The starting design is a 63-residue minibinder that lays two helices, joined by an acidic loop, against a largely helical surface of a CSN12-like protein from Protostomia.

Target sequence: MFDGDLKMADICLTFAFERCLASSKANKRLILIYLIPVRMLLGILPHNTLLQKYKLEEFEGISNAVKTGNLRKLNEELERNEAFFISCGIYLILEKLKMITYRNLFKQIAGILKTHLLPVPAFTEALKMMGVEDIDTEETECILANLIYEGKIKGYLAHQQQKLVVSKIQPFPSL

Starting design: DDDDDDEREVEAIIRSLERAFRAIERIQADGDDDDDDDEFRRPLRPNLRVLRDALIQAYREQQ

Here is the predicted structure of the unmutated complex.
């Protein structure tokens, strides 16, 4: 993840949005099309009232899916609005929200299991329920390893035991 | 001098947008060029040009 690029994009887009003429709602909308994905990747989800004000409802399903860890809905909303997102040039940045959505799903699973020794097959089953077909524990471990590498999970994989061992202190650090 | 303050404001907004768009392009390239991703890559320069023109037009209409 290019965290420095995300933070610079946020600063630059915020400057443009705040300095853009308030009377020019159309121009503010054009800036928001890019500010919203950048902010979502930083963990800041848009309020529905903002989306409604600027007629950016294409992001409502995306935002809710990310918040709730609903990977099925995230994939559905990306597909449903694909033409719009590609035309804006933001499809690929929005697709990176999948990692945050995985993290939110797995955080919920960990909260249900209430142990720091989390069985990898539990995450595999959750992914299957979310529509990730033909996934196995090896692919699930790849996703978990990426989340650990990005600092979204504090822990390590005990591959032979098929366990994710998480820190007792903030195993899913704030975004 | 104050004569071109609106033009300087528009240009500052445009420069900020250019920096942001370059950062977004770098973020989108971070996936190590998967061949499957090429059809979803769209250059942002045409979208930036549309936004630049719209910003300039809004200030002209205000004056």
């Amino acid at each position: 993840m290019f965290d420095g690029d995300l933070k610079m994009a946020d600063i630059c887009l915020t400057f443009a949005f705040e300095r853009c003429l308030a009377s020019s709602k159309a121009n503010k909308r054009l800036i928001l099309i890019y500010l919203i994905p950048v902010r979502m990747l930083l963990g800041i989800l848009p309020h529905n009232t903002l989306l409604q004000k600027y007629k950016l409802e294409e992001f409502e399903g995306i935002s809710n899916a990310v918040k709730t860890g609903n990977l099925r809905k995230l994939n559905e909303e990306l597909e449903r609005n694909e033409a719009f997102f590609i035309s804006c040039g933001i499809y690929l940045i929005l697709e990176k929200l999948k990692m945050i959505t995985y993290r939110n799903l797995f955080k919920q699973i960990a909260g249900i299991l209430k142990t720091h020794l989390l069985p990898v097959p539990a995450f595999t089953e959750a992914l299957k329920m979310m529509g990730v077909e033909d996934i196995d524990t090896e692919e699930t471990e790849c996703i978990l390893a990426n989340l650990i590498y990005e600092g979204k999970i504090k822990g390590y994989l005990a591959h032979q035991q098929q366990k994710l061992v998480v820190s007792k202190i903030q195993p899913f650090p704030s975004l | 001098d104050d004569d071109d303050d609106d033009e300087r404001e528009v240009e500052a907004i445009i420069r900020s947008l250019e920096r942001a768009f370059r950062a977004i392009e770098r973020i989108q390239a971070d996936g190590d060029d998967d061949d499957d991703d090429d059809e979803f890559r769209r250059p942002l320069r045409p979208n930036l040009r549309v936004l630049r023109d719209a910003l300039i037009q809004a200030y002209r209409e205000q004056q």

All structures here, and whether each edit strengthens or weakens binding, are computed predictions that no measurement has checked.

The binder's first helix sets I13, L17, A20, F21, I24 and I27 along a mostly nonpolar stretch of the target that includes A16, I31, L13, Y34, V38 and I93. Salt bridges flank this row, from binder E9 to target R19 and from binder R26 to target D5. On the second helix, F40 rests against target I86, Y91 and L92, and L51 against target L30 and I31. Each variant is made from the working design, the best so far, and compared with it.

What happens when L17I, F21I, F40L and A58E are made together? The variant is predicted to bind more weakly. Binder I17 keeps the leucine's partners, but I21 loses target Y34, and L40 only grazes target I86, giving up Y91 and L92. Binder E58 adds hydrogen bonds to target S23 and S24. Shrinking two aromatic side chains probably costs more than these bonds return, though the edits cannot be judged separately.

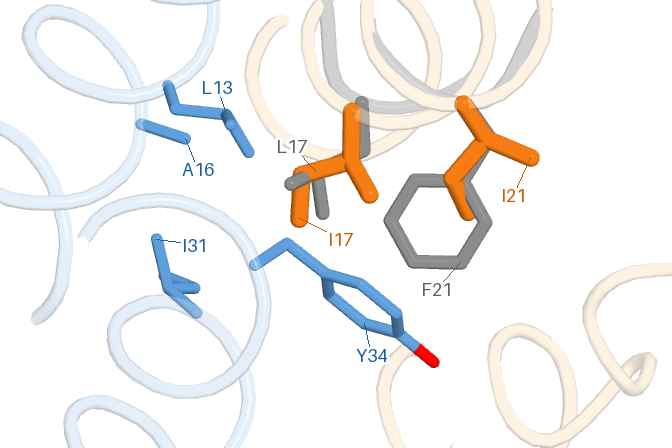
L17I and F21I near target L13, A16, I31 and Y34, with old side chains gray, new ones orange and target residues blue. Dashes in these pictures mark polar contacts in a single prediction; only those that persist from model to model count as bonds in the text.

How does the binder fare with A12W, F21H, N47S and L55Y? This set is expected to hurt badly. In the working design, these positions meet target F15, Y34, the S87 backbone and N27, respectively. The variant cannot be placed reliably, so there are no new contacts to explain the loss. Added bulk at binder positions 12 and 55 and a more polar ring at 21 are all possible causes.

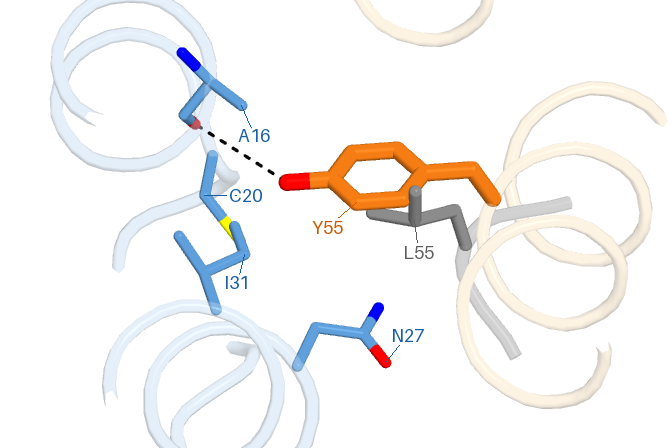
L55Y with target A16, C20, N27 and I31.

What does N47M do alone? Predicted binding stays about the same, and the edit is not kept. Methionine cannot make the asparagine's hydrogen bond to the backbone of target S87, and it only brushes target L30 and Y34. Nearby, binder P43 gains contact with target G89, and binder L44 with target Y34. Either the hydrogen bond is worth little or the new packing makes up for it.

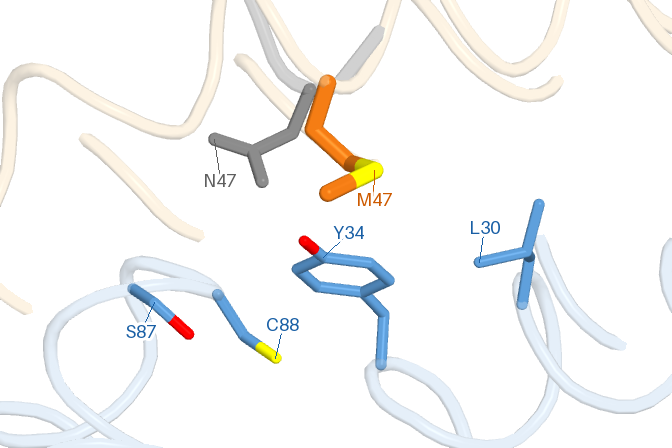
N47M among target L30, Y34, S87 and C88.

What follows from combining Q28N, R42H, L51E and Y59F? Weaker binding is predicted. Binder Q28 hydrogen-bonds to the backbone of target G89 and I93, whereas the shorter N28 reaches only I93. Binder H42 loses target I86, E51 leaves target L30 and I31 for C88, and F59 moves from target L21 to C20. A carboxylate is plausibly a poor match for the leucine's nonpolar site, but the whole binder shifts, which makes blame hard to assign.

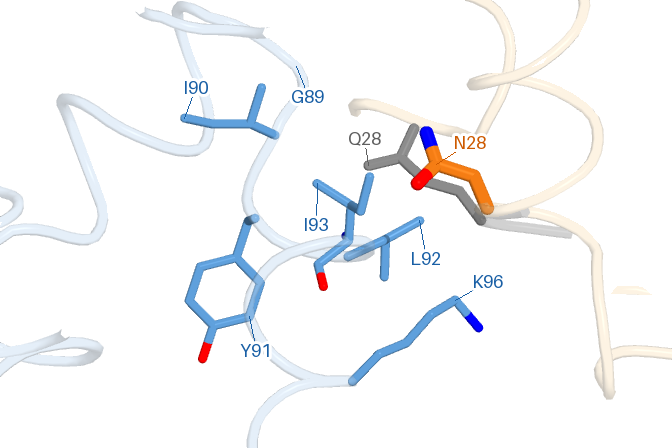
Q28N beside target G89, I90, Y91, L92, I93 and K96.

Suppose the edits are E9W, F21L, I24Y and R41L: how does binding respond? It is expected to weaken sharply. Binder W9 still lies against target R19 but cannot form the salt bridge, and binder L21 loses target Y34. Binder Y24 adds contact with target I90 and a hydrogen bond to the Y34 backbone, while binder L41 settles against target L92. Meanwhile, binder D30 comes away from target F2 and K96. The new contacts apparently fail to offset what is lost.

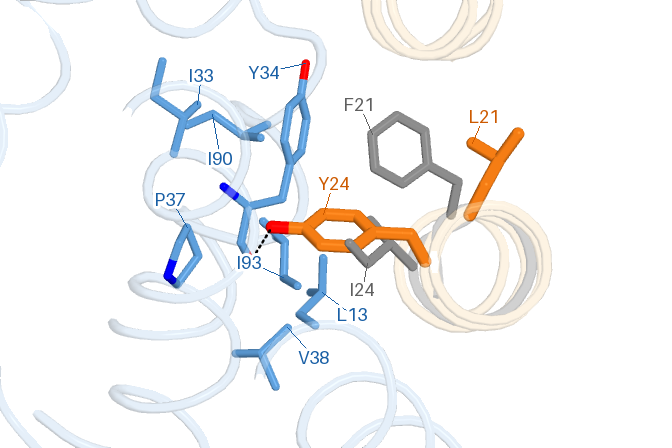
I24Y and F21L with target L13, Y34, V38, I90 and I93.

Does R42Y change the picture? Predicted binding is essentially unchanged, so the starting design remains the working design. The arginine lies against target I86, while the tyrosine finds no lasting partner. Elsewhere, gains such as binder I27 reaching target F2 accompany losses such as binder F40 leaving target Y91. The arginine's contact seems dispensable.

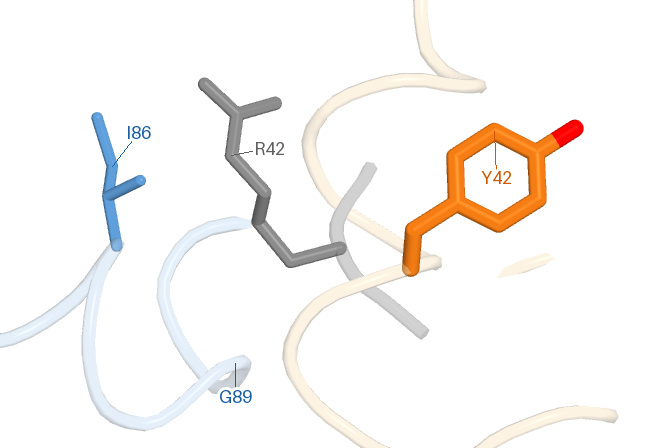
R42Y near target I86 and G89.

What is the effect of D30I, in the loop between the helices? The variant is predicted to bind more tightly and becomes the working design. Like the aspartate, the isoleucine touches target F2 and hydrogen-bonds through its backbone to target K96. Binder I27 also gains target F2, but it did so with R42Y to no benefit, so the contacts do not fully explain the result. A nonpolar side chain may simply suit the neighborhood of a phenyl ring better than a charged one.

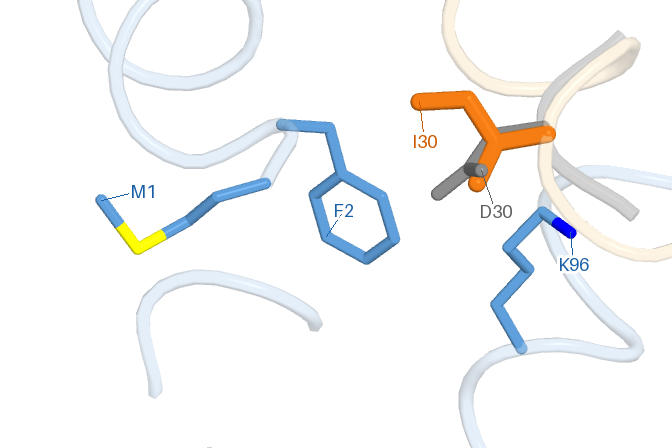
D30I with target M1, F2 and K96.

With I30 in place, what comes of S16D, F21W, A23S and D37E? They are expected to hurt greatly. In the working design, binder S16 sits against target C12 and F15 and hydrogen-bonds to the C12 backbone, while binder F21, A23 and D37 meet target Y34, D5 and L92, respectively. No dependable arrangement emerges for the variant. Aspartate cannot donate the serine's hydrogen bond and would put a charge by nonpolar groups, making it one suspect, and the bulky tryptophan is another.

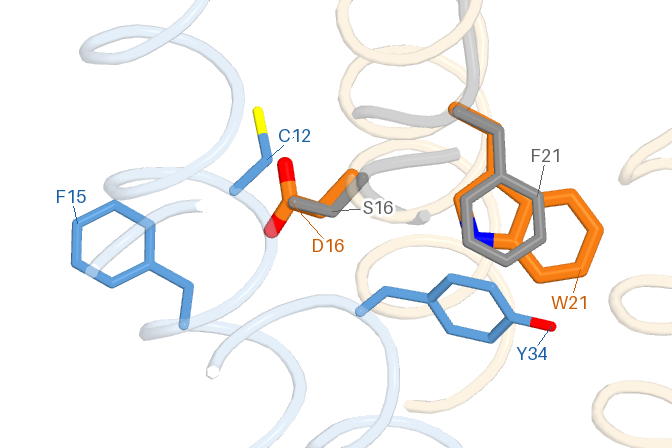
S16D and F21W beside target C12, F15 and Y34.

How do A12L, I13F, S16D and N47Q act together? The variant is predicted to bind much more weakly. Binder L12 and D16 both lose target F15, D16 lacks the hydrogen bond to target C12, and binder F13 keeps target A16 but loses R19. Binder N47, which in the working design now bonds to target Y34 and the C88 backbone, gives way to a glutamine bonded to the S87 backbone. S16D has appeared in two large losses, which is suggestive, although neither isolates it.

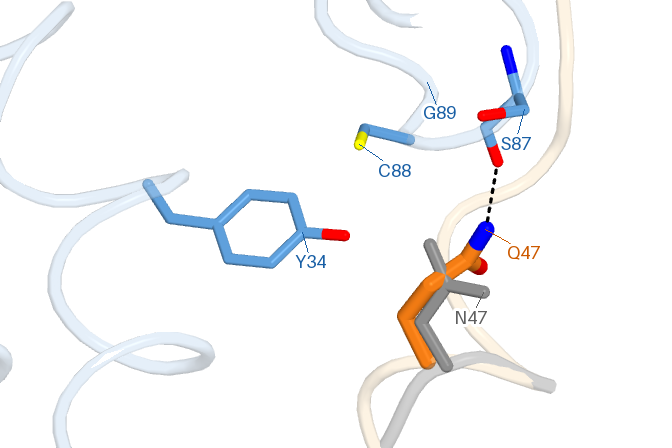
N47Q among target Y34, S87, C88 and G89.

What if the only edit is N47Y? No real change in binding is expected, and the asparagine stays. The tyrosine lies against target S87 and C88 and hydrogen-bonds to the S87 backbone, replacing the bonds to Y34 and C88. Some first-helix contacts slip, including the bond from binder Q28 to target G89. Together with N47M, this suggests that position 47 accepts quite different side chains.

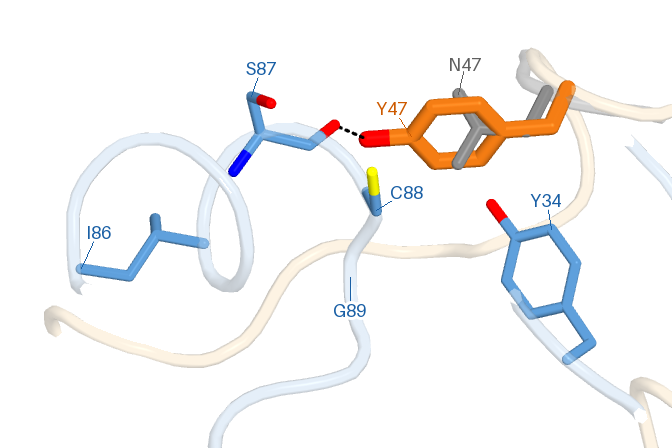
N47Y with target Y34, I86, S87, C88 and G89.

How does S16A compare with the working design? It comes out about level in predicted binding and is not carried forward. Alanine loses the hydrogen bond to the backbone of target C12 but still nestles against C12 and F15. The hydroxyl therefore seems to matter little, and a small, uncharged side chain may be enough here.

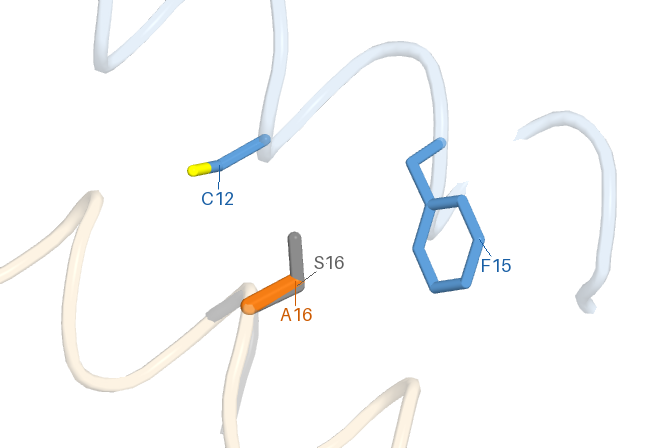
S16A against target C12 and F15.

And what does A12L do by itself? It is expected neither to help nor to hurt, so the alanine remains. Leucine touches target F15 just as alanine does. The large loss in the earlier variant containing A12L thus probably arises from the other edits or from their combination.

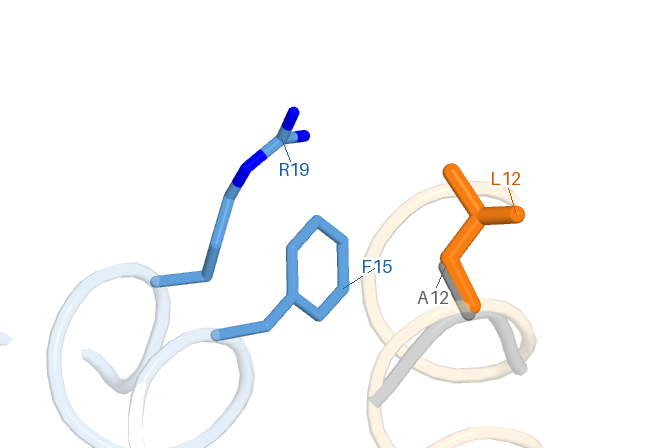
A12L near target F15 and R19.

What does I27Q do near the end of the first helix? Far weaker binding is predicted. The isoleucine sits among target F2, D5, L6, I93 and K96, bridging parts of the target that are distant in sequence. With glutamine, the binder has no trustworthy placement. Since this is the only edit, the likely explanation is that a polar amide cannot replace branched hydrocarbon in this largely nonpolar site.

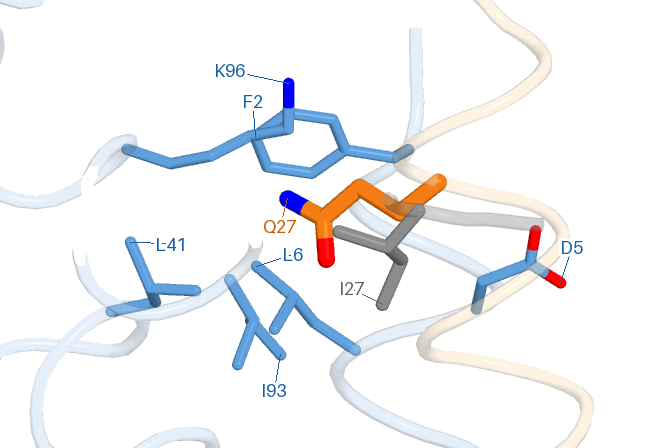
I27Q, laid onto the earlier design's pose, with target F2, D5, L6, L41, I93 and K96.

Where do E39R, P43M, A54G and L55V, all in the second helix, leave the binder? They are expected to help, and all four enter the working design. Neither E39 nor P43 has a stable target partner, whereas binder R39 forms a salt bridge with target E82 and binder M43 rests on target S87. Binder G54 keeps the backbone hydrogen bond to target N27, which binder V55 now only skims. Some first-helix packing is lost, including binder L17 against target I31. The new charge pair and methionine contact are plausible sources of the gain, but no edit is tested alone.

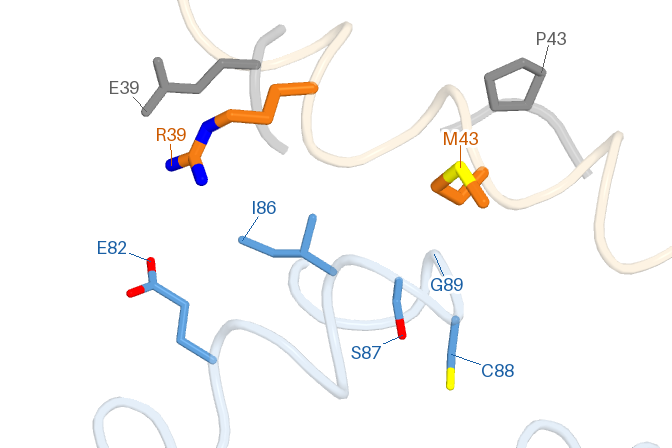
P43M and E39R, with the old binder laid onto the new pose, near target E82, I86, S87, C88 and G89.

What results from R39E, F40M, L51A and Q62F? The variant is predicted to bind far more weakly and is set aside. Returning binder position 39 to glutamate removes the salt bridge with target E82. Binder M40 holds target Y91 and L92 but loses I86, and the small A51 touches target C88 in place of N27, L30 and I31. Binder F62 leaves target L21. Contacts thin out along the whole second helix, and these losses probably add up.

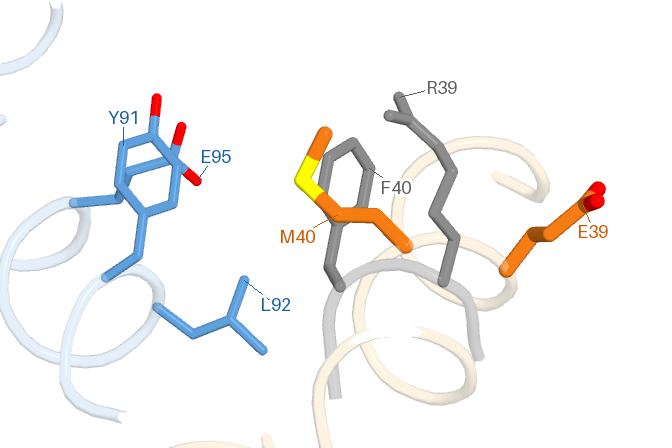
F40M and R39E, with the old binder laid onto the new pose, near target Y91, L92 and E95.

How does the binder respond to L17R? The edit is expected to hurt severely. The leucine rests on target A16, close to L13 and I31, and the arginine variant cannot be positioned with any certainty. A long, charged side chain would probably be crowded here and shielded from water without a countercharge.

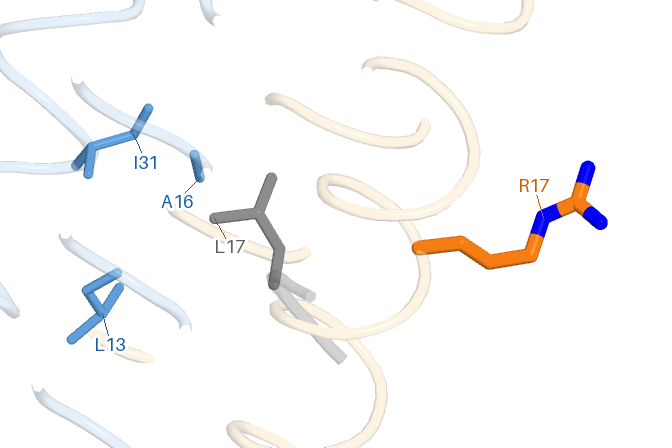
L17R, laid onto the earlier design's pose, with target L13, A16 and I31.

The best design overall carries D30I, E39R, P43M, A54G and L55V. It is predicted to bind more tightly than the starting design, and its interface is modelled with confidence.

Final design: DDDDDDEREVEAIIRSLERAFRAIERIQAIGDDDDDDDRFRRMLRPNLRVLRDGVIQAYREQQ

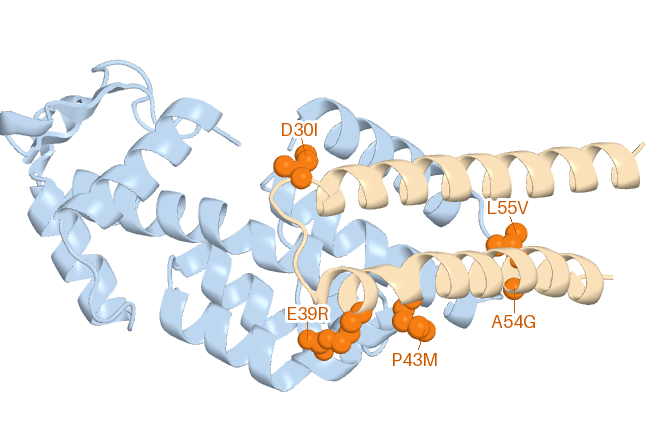
The whole final complex, with the target pale blue, the binder pale orange and side chains that differ from the start as orange spheres.

For this target, the predictions favor a binder whose first helix presents a continuous nonpolar face. The clearest cases are binder L17 and I27, where a single charged or polar replacement, respectively, is expected to be very damaging. Variants with several edits suggest, less firmly, keeping phenylalanine at binder position 21 against target Y34, phenylalanine at 40 against target I86, Y91 and L92, and leucine at 51 against target L30 and I31.

Around this core, the predictions favor isoleucine over aspartate at binder position 30, and the best design pairs binder E9, R26 and R39 with the opposite charges of target R19, D5 and E82. Binder position 16 does equally well with serine or alanine, while positions 12, 42 and 47 tolerate the single replacements tried without a predicted gain. The changes to avoid are those that put charge or polarity into the nonpolar face, or that shrink its large anchoring side chains in exchange for extra contacts elsewhere.